The target is the SUKH-4 immunity protein of a toxin-antitoxin system from Actinomycetes.

Target sequence: MRAMGFWGTFLVARSDRPLPELDGVRELAEHLGWHGVGRDGWQAVQLHRAPQHWQLPMTGTDGREQLLESLQSQTGWPVLAGIVAASDGAQVVGYSPRAGRWSGWLMLERLVDYLGSPYTDCLAVEEDEELPDDDEFWQDRYCEACRPLYELAPAPSIAAPRAVAWAKEAGCAPNVEAVEAALDGGDVFAEDQFFTLLTTLGLPVLTRSNSTDESS

Starting minibinder: MKFEELSEEELYEILSDLKEEANKLFKMIKKLKRKGELTEEAAEYLEEELEEDLEEVEELARYMKSQGIDTKIAAKVYHDYMNALRFLDYVKFR

The predicted pose of the binder on its target:
């Protein structure tokens, strides 16, 4: 089955060298979709069709966490990842030398339908029957679907101060209320919301690298 | 894909039609699964239909965004198609 929407991970880091040349990223060259560069050595790489544990917020997190920690160690700067599922939502994970690890969700409500769909399908719905209009019923279903997701990343109000601490270590001074709004925001596409978050954190605009062919 | 000759009203009409189709296809997946008739061939057909429509929604949403037209409805329709595809993927192996 062909996966629709964007599936993949953006890795964001500051480096004097191209990110695709760094240890850990170089080994993923066949998955490299896009390499963006900005000022002060800030860069992002898009990895698509990466190993399964890289494509989903809920699965196999150890490998990408190890890569993020390695990139932080290799560069000496904060690093950030956006793990996008079907353009509908994303997990964000950041590491910085002093503030440590933080994580958050982008567009979680759409991910709940995707990742928690067995919980929302337990109702028998006849063809002409409307879904229950009981707020308590739907809130209970939502909470059950969200529970495992919140083990991976907290809500925007909890994540935002941690993201600000990360950004300050990156040399930025974002407004915490703006960061919370970006973490709580919604775009049509989660990858677009991720880049809105990067801008809100104060990172420079990233543009496609001049090295554009698929072989290097 | 040339949406530039269409009025804003016509763009919303296309989205309305796509939303109705998403609902219809989702109901069909549920009906076929309940009846034990969601074969591999039926699932492949439904997947291709959903994927074609989703590509149109994506293109329309990007066009509307580029023109400063409100994309709230487009985002909902996009999510409806993605949700139908995820549901299909979930149930075809169960």
């Amino acid at each position: 089955m062909r996966a629709m929407g964007f599936w993949g991970t953006f890795l964001v880091a500051r480096s004097d060298r191209p990110l695709p040349e760094l240890d850990g990223v170089r080994e993923l060259a066949e998955h490299l979709g896009w390499h963006g560069v900005g000022r002060d050595g800030w860069q992002a790489v898009q990895l698509h069709r990466a190993p399964q544990h890289w494509q989903l917020p809920m699965t196999g997190t150890d490998g990408r966490e190890q890569l993020l920690e390695s990139l932080q160690s290799q560069t000496g700067w904060p690093v950030l990842a956006g793990i996008v599922a079907a353009s509908d939502g994303a997990q964000v994970v950041g590491y910085s030398p002093r503030a440590g690890r933080w994580s958050g969700w982008l567009m979680l409500e759409r991910l709940v339908d995707y990742l928690g769909s067995p919980y929302t399908d337990c109702l028998a719905v006849e063809e002409d029957e409307e879904l229950p209009d009981d707020d308590e019923f739907w809130q209970d279903r939502y909470c059950e679907a969200c529970r495992p997701l919140y083990e991976l990343a907290p809500a925007p109000s909890i994540a935002a101060p941690r993201a600000v601490a990360w950004a300050k270590e990156a040399g930025c001074a974002p407004n915490v209320e703006a960061v919370e709004a970006a973490l709580d925001g919604g775009d049509v596409f989660a990858e677009d919301q991720f880049f809105t978050l990067l801008t809100t954190l104060g990172l420079p605009v990233l543009t496609r690298s001049n090295s554009t062919d698929e072989s290097s | 894909m040339k949406f530039e000759e269409l009025s804003e009203e016509e763009l919303y009409e296309i989205l309305s039609d796509l939303k109705e189709e998403a609902n219809k296809l989702f109901k069909m997946i549920k009906k076929l699964k309940r009846k034990g008739e969601l074969t591999e061939e039926a699932a492949e057909y439904l997947e291709e239909e959903l994927e074609e429509d989703l590509e149109e929604v994506e293109e329309l949403a990007r066009y509307m965004k580029s023109q400063g037209i409100d994309t709230k409805i487009a985002a909902k329709v996009y999510h409806d198609y993605m949700n139908a595809l995820r549901f299909l993927d979930y149930v075809k192996f169960r």

All structures here are computed, and every effect on binding is a judgment drawn from a modelled interface rather than a measurement.

Trial 1. What does L85Y, in the binder's third helix, do to binding?

Prediction: The mutant is predicted to bind better. Leu85 rests against target Met4; tyrosine keeps that contact, reaches Met1 and hydrogen-bonds to the backbone of Arg2. The longer ring probably grips the target's N-terminal loop more fully. This design becomes the current lead.

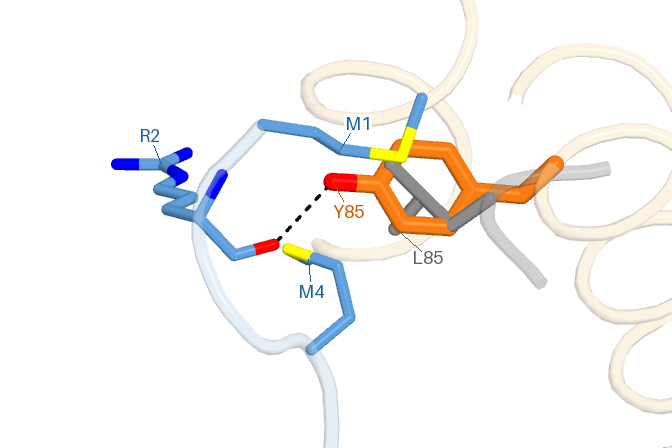
L85Y beside target Met1, Arg2 and Met4, with the old side chain gray, the new one orange and target residues blue. These views use one predicted model apiece and draw its polar contacts as dashes; some don't hold up in repeat predictions, and the text doesn't count them.

Trial 2. How do K19Y and K33R in helix 1 fare together with Y90F in helix 3?

Prediction: The combination is predicted to be beneficial. None of the original residues touches the target consistently, nor does Tyr19. In a shifted pose, Arg33 meets target Cys122, while Phe90 lies against Pro118, Tyr119, Cys122 and Trp138. Shedding a hydroxyl may suit this hydrophobic patch, but no single mutation can be credited. All three carry forward.

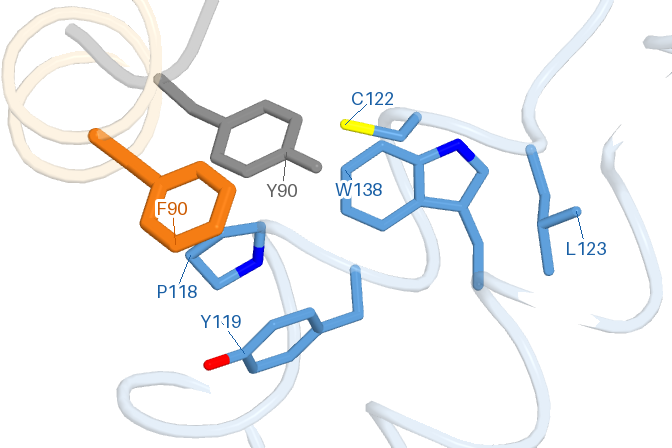
Y90F with target Pro118, Tyr119, Cys122, Leu123 and Trp138.

Trial 3. What happens when D89M replaces an acid in helix 3?

Prediction: Binding is predicted to be far worse, so Asp89 stays. Both side chains touch target Met1, but binder Tyr85 loses Met1 and binder Phe90 loses Tyr119. Methionine may unsettle its neighbours, though the contacts do not explain so large a drop.

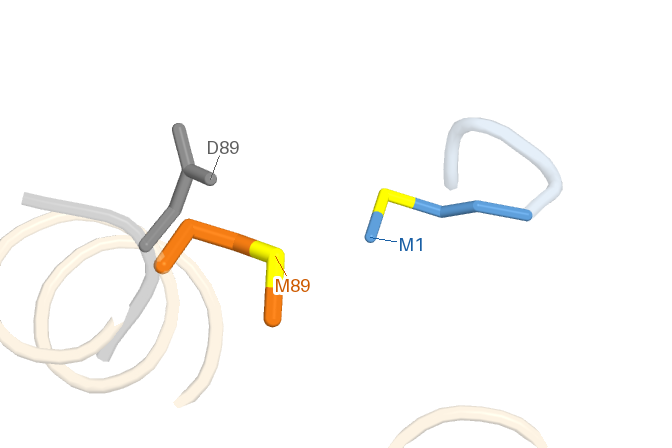
D89M next to target Met1.

Trial 4. How does K30M, in helix 1, compare with the current lead?

Prediction: It is predicted to be strongly deleterious and is dropped. Lys30 lies against target Asp121, whereas methionine contacts Leu131 instead. Losing a positive charge beside that acid plausibly costs more than the hydrophobic contact returns.

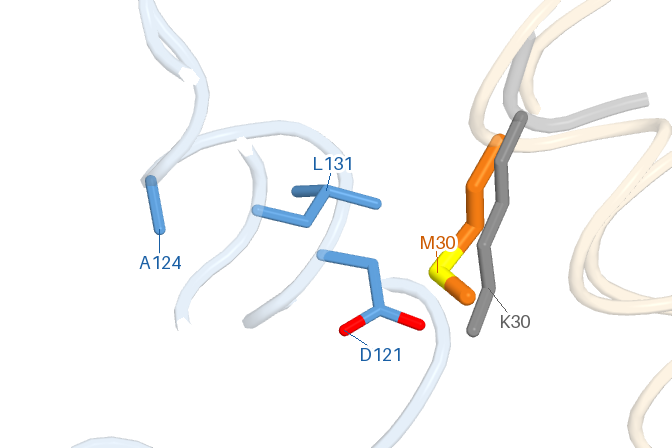
K30M with target Asp121, Ala124 and Leu131.

Trial 5. What is the effect of adding a charge to helix 1 with N23K?

Prediction: The mutation is predicted to be neutral and is not kept. Neither side chain makes lasting contact with the target, which probably explains the indifference. Binder Glu51 loses a salt bridge to target Arg2 at no evident cost.

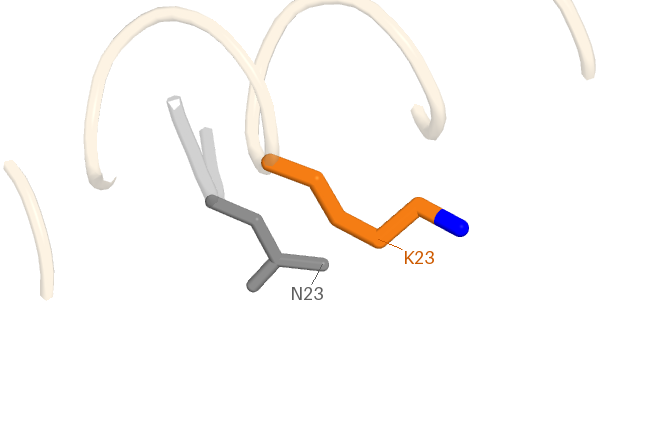
N23K, with no target residue near enough to be drawn.

Trial 6. What follows from F87Y, which adds a hydroxyl in helix 3?

Prediction: This variant is predicted to bind worse, and Phe87 remains. Phenylalanine covers target Pro118, Asp121 and Cys122, but tyrosine retains only Asp121, and binder Phe90 slips off Tyr119. The site seems to accommodate the polar tip poorly.

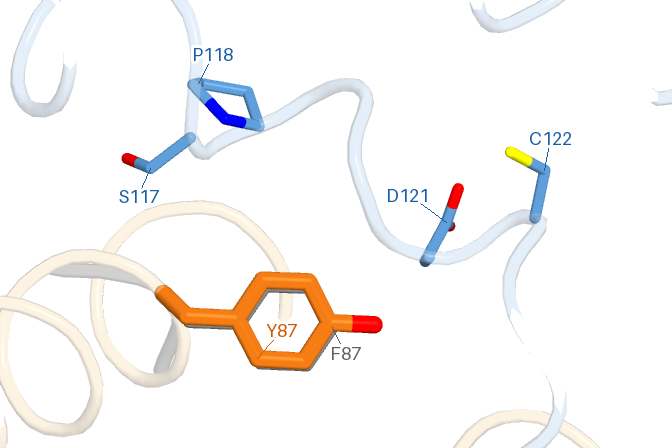
F87Y with target Ser117, Pro118, Asp121 and Cys122.

Trial 7. How does the exchange K27R in helix 1 affect binding?

Prediction: It is predicted to bind about as well as the current lead, which stands. Lys27 only grazes target Glu126, and arginine finds no regular partner, so little appears to depend on this position.

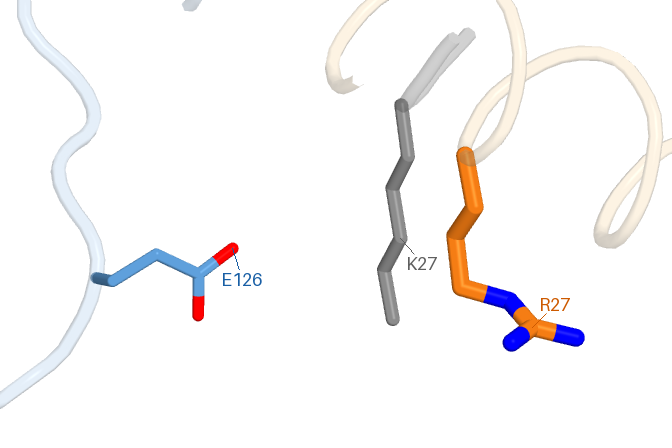
K27R near target Glu126.

Trial 8. What does F87I, a branched side chain in helix 3, do?

Prediction: The change is predicted to be strongly deleterious and is discarded. Isoleucine touches target Thr120 in place of Pro118, Asp121 and Cys122. Farther off, binder Glu47 and Tyr85 lose target Met1, and binder Glu55 loses its salt bridge to Arg2. The flat ring may help seat the whole binder.

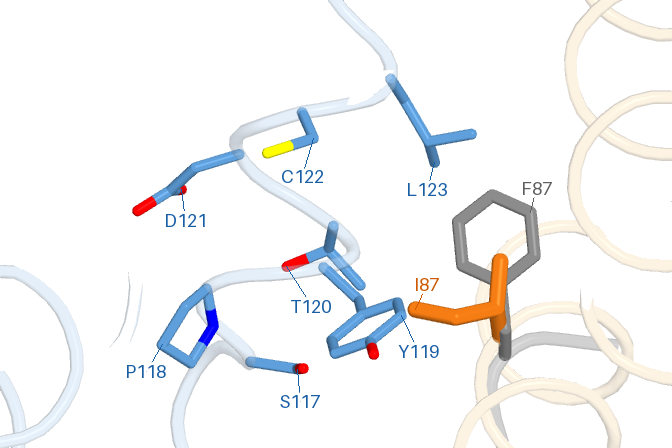
F87I with target Pro118, Thr120, Asp121 and Cys122 among the residues drawn.

Trial 9. How does the binder respond to R62Y in helix 2?

Prediction: It is predicted to bind far worse, so Arg62 is retained. Arginine lies on target Phe189 and forms salt bridges with Glu191 and Asp192, while tyrosine makes no stable contact. Those charge pairs evidently outweigh any repulsion from the target's nearby Arg208.

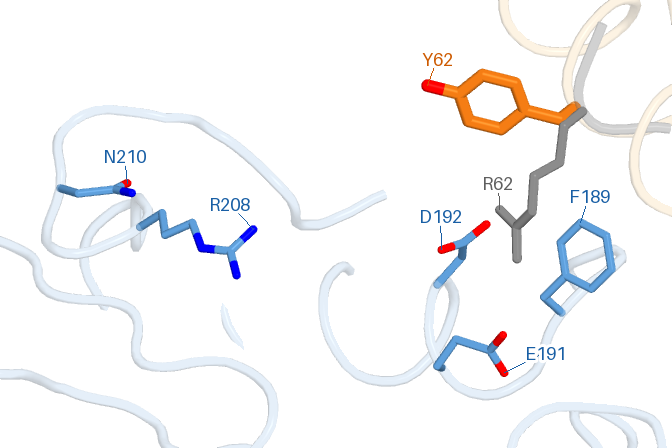
R62Y with target Phe189, Glu191, Asp192 and Arg208.

Trial 10. What comes of H79Y, midway along helix 3?

Prediction: Binding is predicted to be much worse, and His79 stays. Histidine hydrogen-bonds to target Asp88 and Asp113 and sits against Arg110. Tyrosine keeps Arg110 and the Asp113 bond but loses Asp88. The compact imidazole, with a nitrogen on each side, probably links these acids in a way tyrosine cannot.

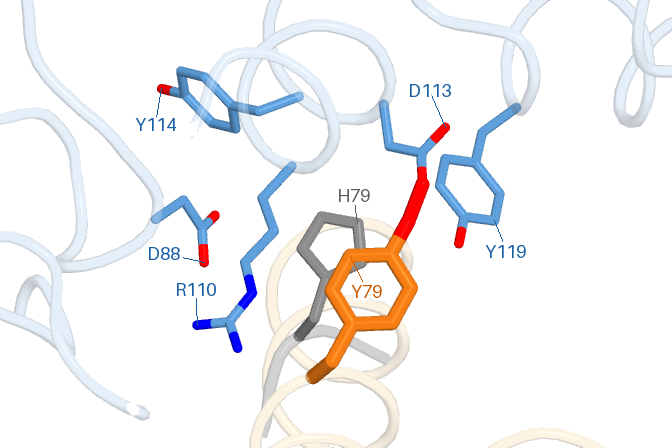
H79Y with target Asp88, Arg110, Asp113 and Tyr114.

Trial 11. What is the result of N83V, one helical turn farther along?

Prediction: The mutation is predicted to be beneficial. Asn83 hydrogen-bonds to target Asp113, whereas valine merely brushes Asp113, Tyr114, Ser117 and Asp121. Binder His79 gains contact with target Tyr114, and binder Tyr85 with Arg2. Valine's own contacts do not explain the gain, which may come from letting other residues settle. This design is now the current lead.

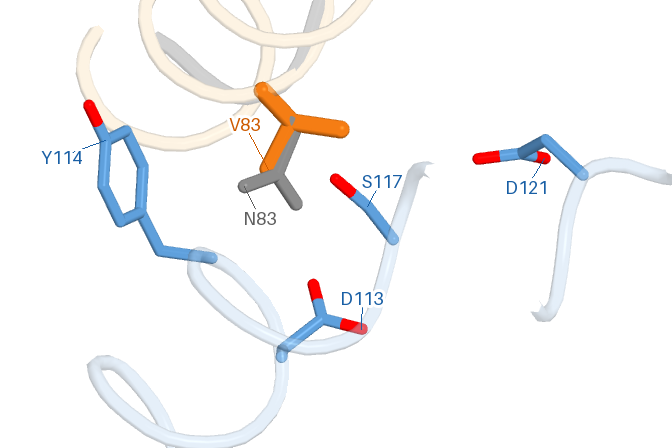
N83V with target Asp113, Tyr114, Ser117 and Asp121.

Trial 12. How does leucine fare in helix 3 as F87L?

Prediction: The variant is predicted to bind worse and is set aside. Leucine trades target Pro118 and Asp121 for Leu123, and binder Phe26 and Lys30 lose their packing and salt bridge, respectively, with Asp121. Tyrosine, isoleucine and leucine all give up Pro118, suggesting that phenylalanine's particular shape matters here.

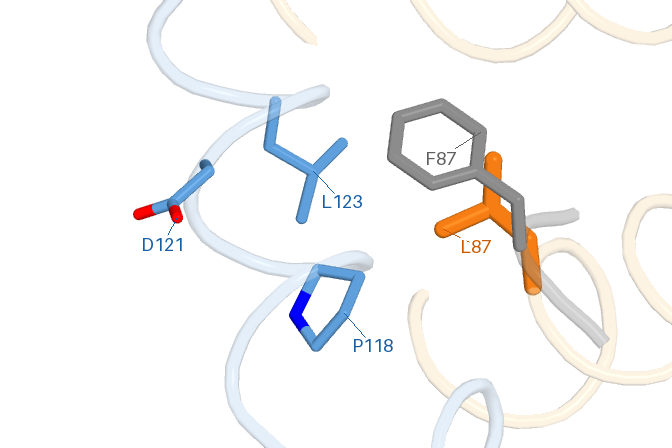
F87L with target Pro118, Asp121 and Leu123.

Trial 13. What happens when R62Y in helix 2 joins A75Y and K92R in helix 3?

Prediction: The set is predicted to be strongly deleterious, and none of it is kept. The variant has no reliably modelled position on the target, so its contacts cannot be read. In the current lead, Ala75 touches target Val188 and Lys92 touches Met1. Tyr75 might crowd Val188, but R62Y, already unfavorable alone, could account for the result.

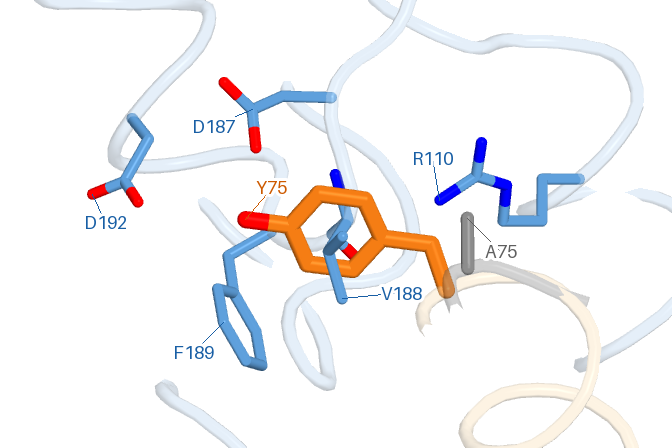
A75Y, laid onto the earlier design's pose, with target Arg110, Asp187, Val188, Phe189 and Asp192.

Trial 14. How do H79K, F90L and K92E, all in helix 3, act together?

Prediction: Together they are predicted to bind far worse, leaving the current lead unchanged. Lys79 forms a salt bridge with target Asp113 but lacks histidine's contacts with Asp88 and Tyr114. Leu90 lets go of target Pro118 and Tyr119, while Glu92 still touches Met1. The pose shifts, and binder Phe26 and Lys30 leave target Asp121. The losses at 79 and 90 are both plausible causes, but this trial cannot separate them.

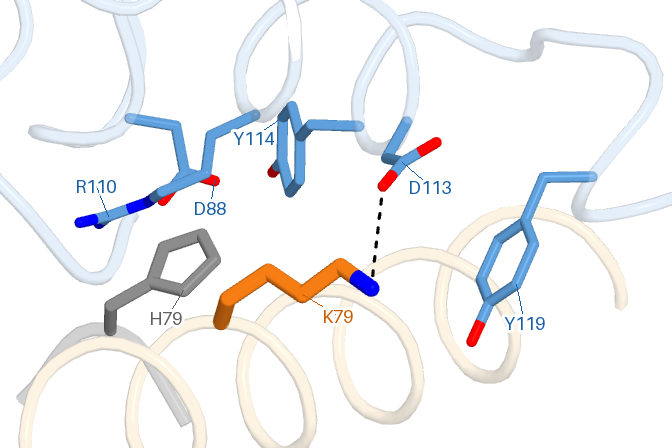
H79K with target Asp88, Arg110, Asp113 and Tyr114.

Trial 15. What does R86Y, in helix 3, do to binding?

Prediction: It is predicted to be neutral, and Arg86 stays. Arginine hydrogen-bonds to the backbone of target Tyr114 and Leu115 and rests on Pro118. In a shifted pose, tyrosine bonds to Trp7 and the Met4 backbone and packs against Pro51 and Tyr114, while binder Phe26 and Lys30 lose target Asp121. Gains and losses seem to cancel.

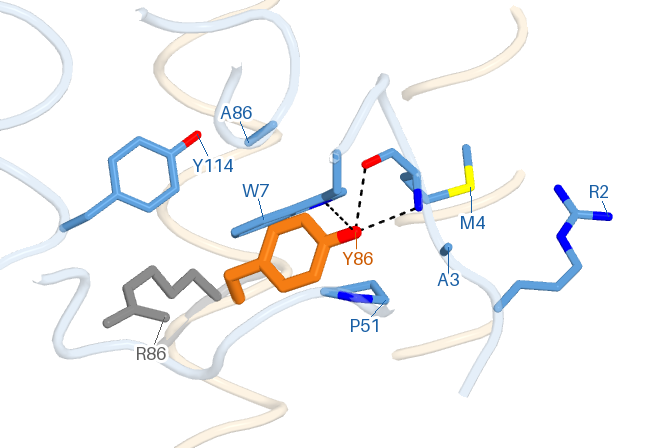
R86Y, with the old binder laid onto the new pose, beside target Met4, Trp7, Pro51 and Tyr114.

Trial 16. How does Y85H, a smaller ring in helix 3, compare?

Prediction: The effect is predicted to be neutral, so Tyr85 remains. Histidine keeps target Met1 and Met4 but loses Arg2, including the backbone hydrogen bond. This suggests that spanning the two methionines matters more than that bond.

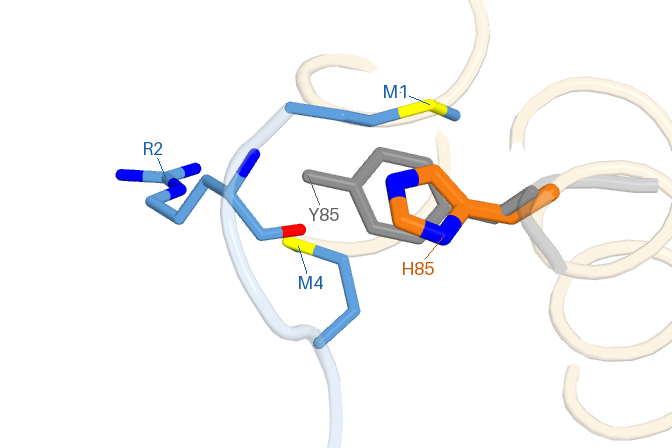
Y85H with target Met1, Arg2 and Met4.

The best design overall comes from trial 11. It carries K19Y, K33R, N83V, L85Y and Y90F, and is predicted to bind far better than the starting minibinder, with a confidently modelled interface.

Final sequence: MKFEELSEEELYEILSDLYEEANKLFKMIKKLRRKGELTEEAAEYLEEELEEDLEEVEELARYMKSQGIDTKIAAKVYHDYMVAYRFLDFVKFR

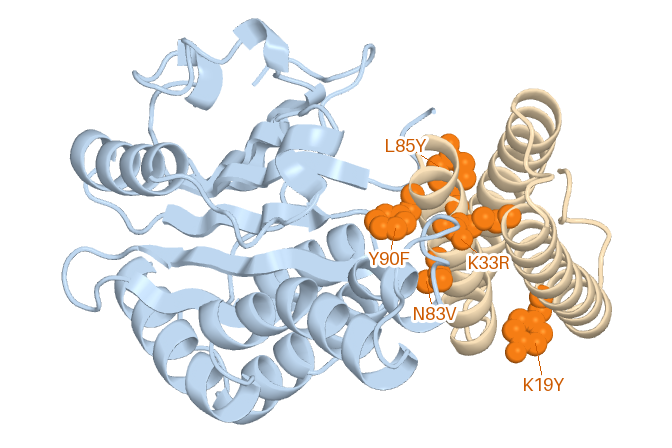
The final complex, with the target pale blue, the binder pale orange and side chains that differ from the start as orange spheres.

The predictions favor a binder that holds several patches of this target at once. At the N-terminal loop, they favor a ring at binder position 85 spanning target Met1 and Met4, with aspartate rather than methionine at 89. Around target Pro118, Tyr119 and Asp121, they favor Phe87 and a positively charged Lys30, along with Phe90, although that residue was never tested alone. Between target Asp88 and Asp113, they favor the hydrogen-bonding His79, with valine preferred to asparagine at neighbouring position 83. Near target Phe189, they favor Arg62 pairing with Glu191 and Asp192.

Binder positions 23 and 27 appear tolerant, and 86 accepts arginine or tyrosine. The changes predicted to be worth avoiding are removing the positive charge at 30 or 62, putting tyrosine at 79, and replacing Phe87 with either tyrosine or an aliphatic side chain.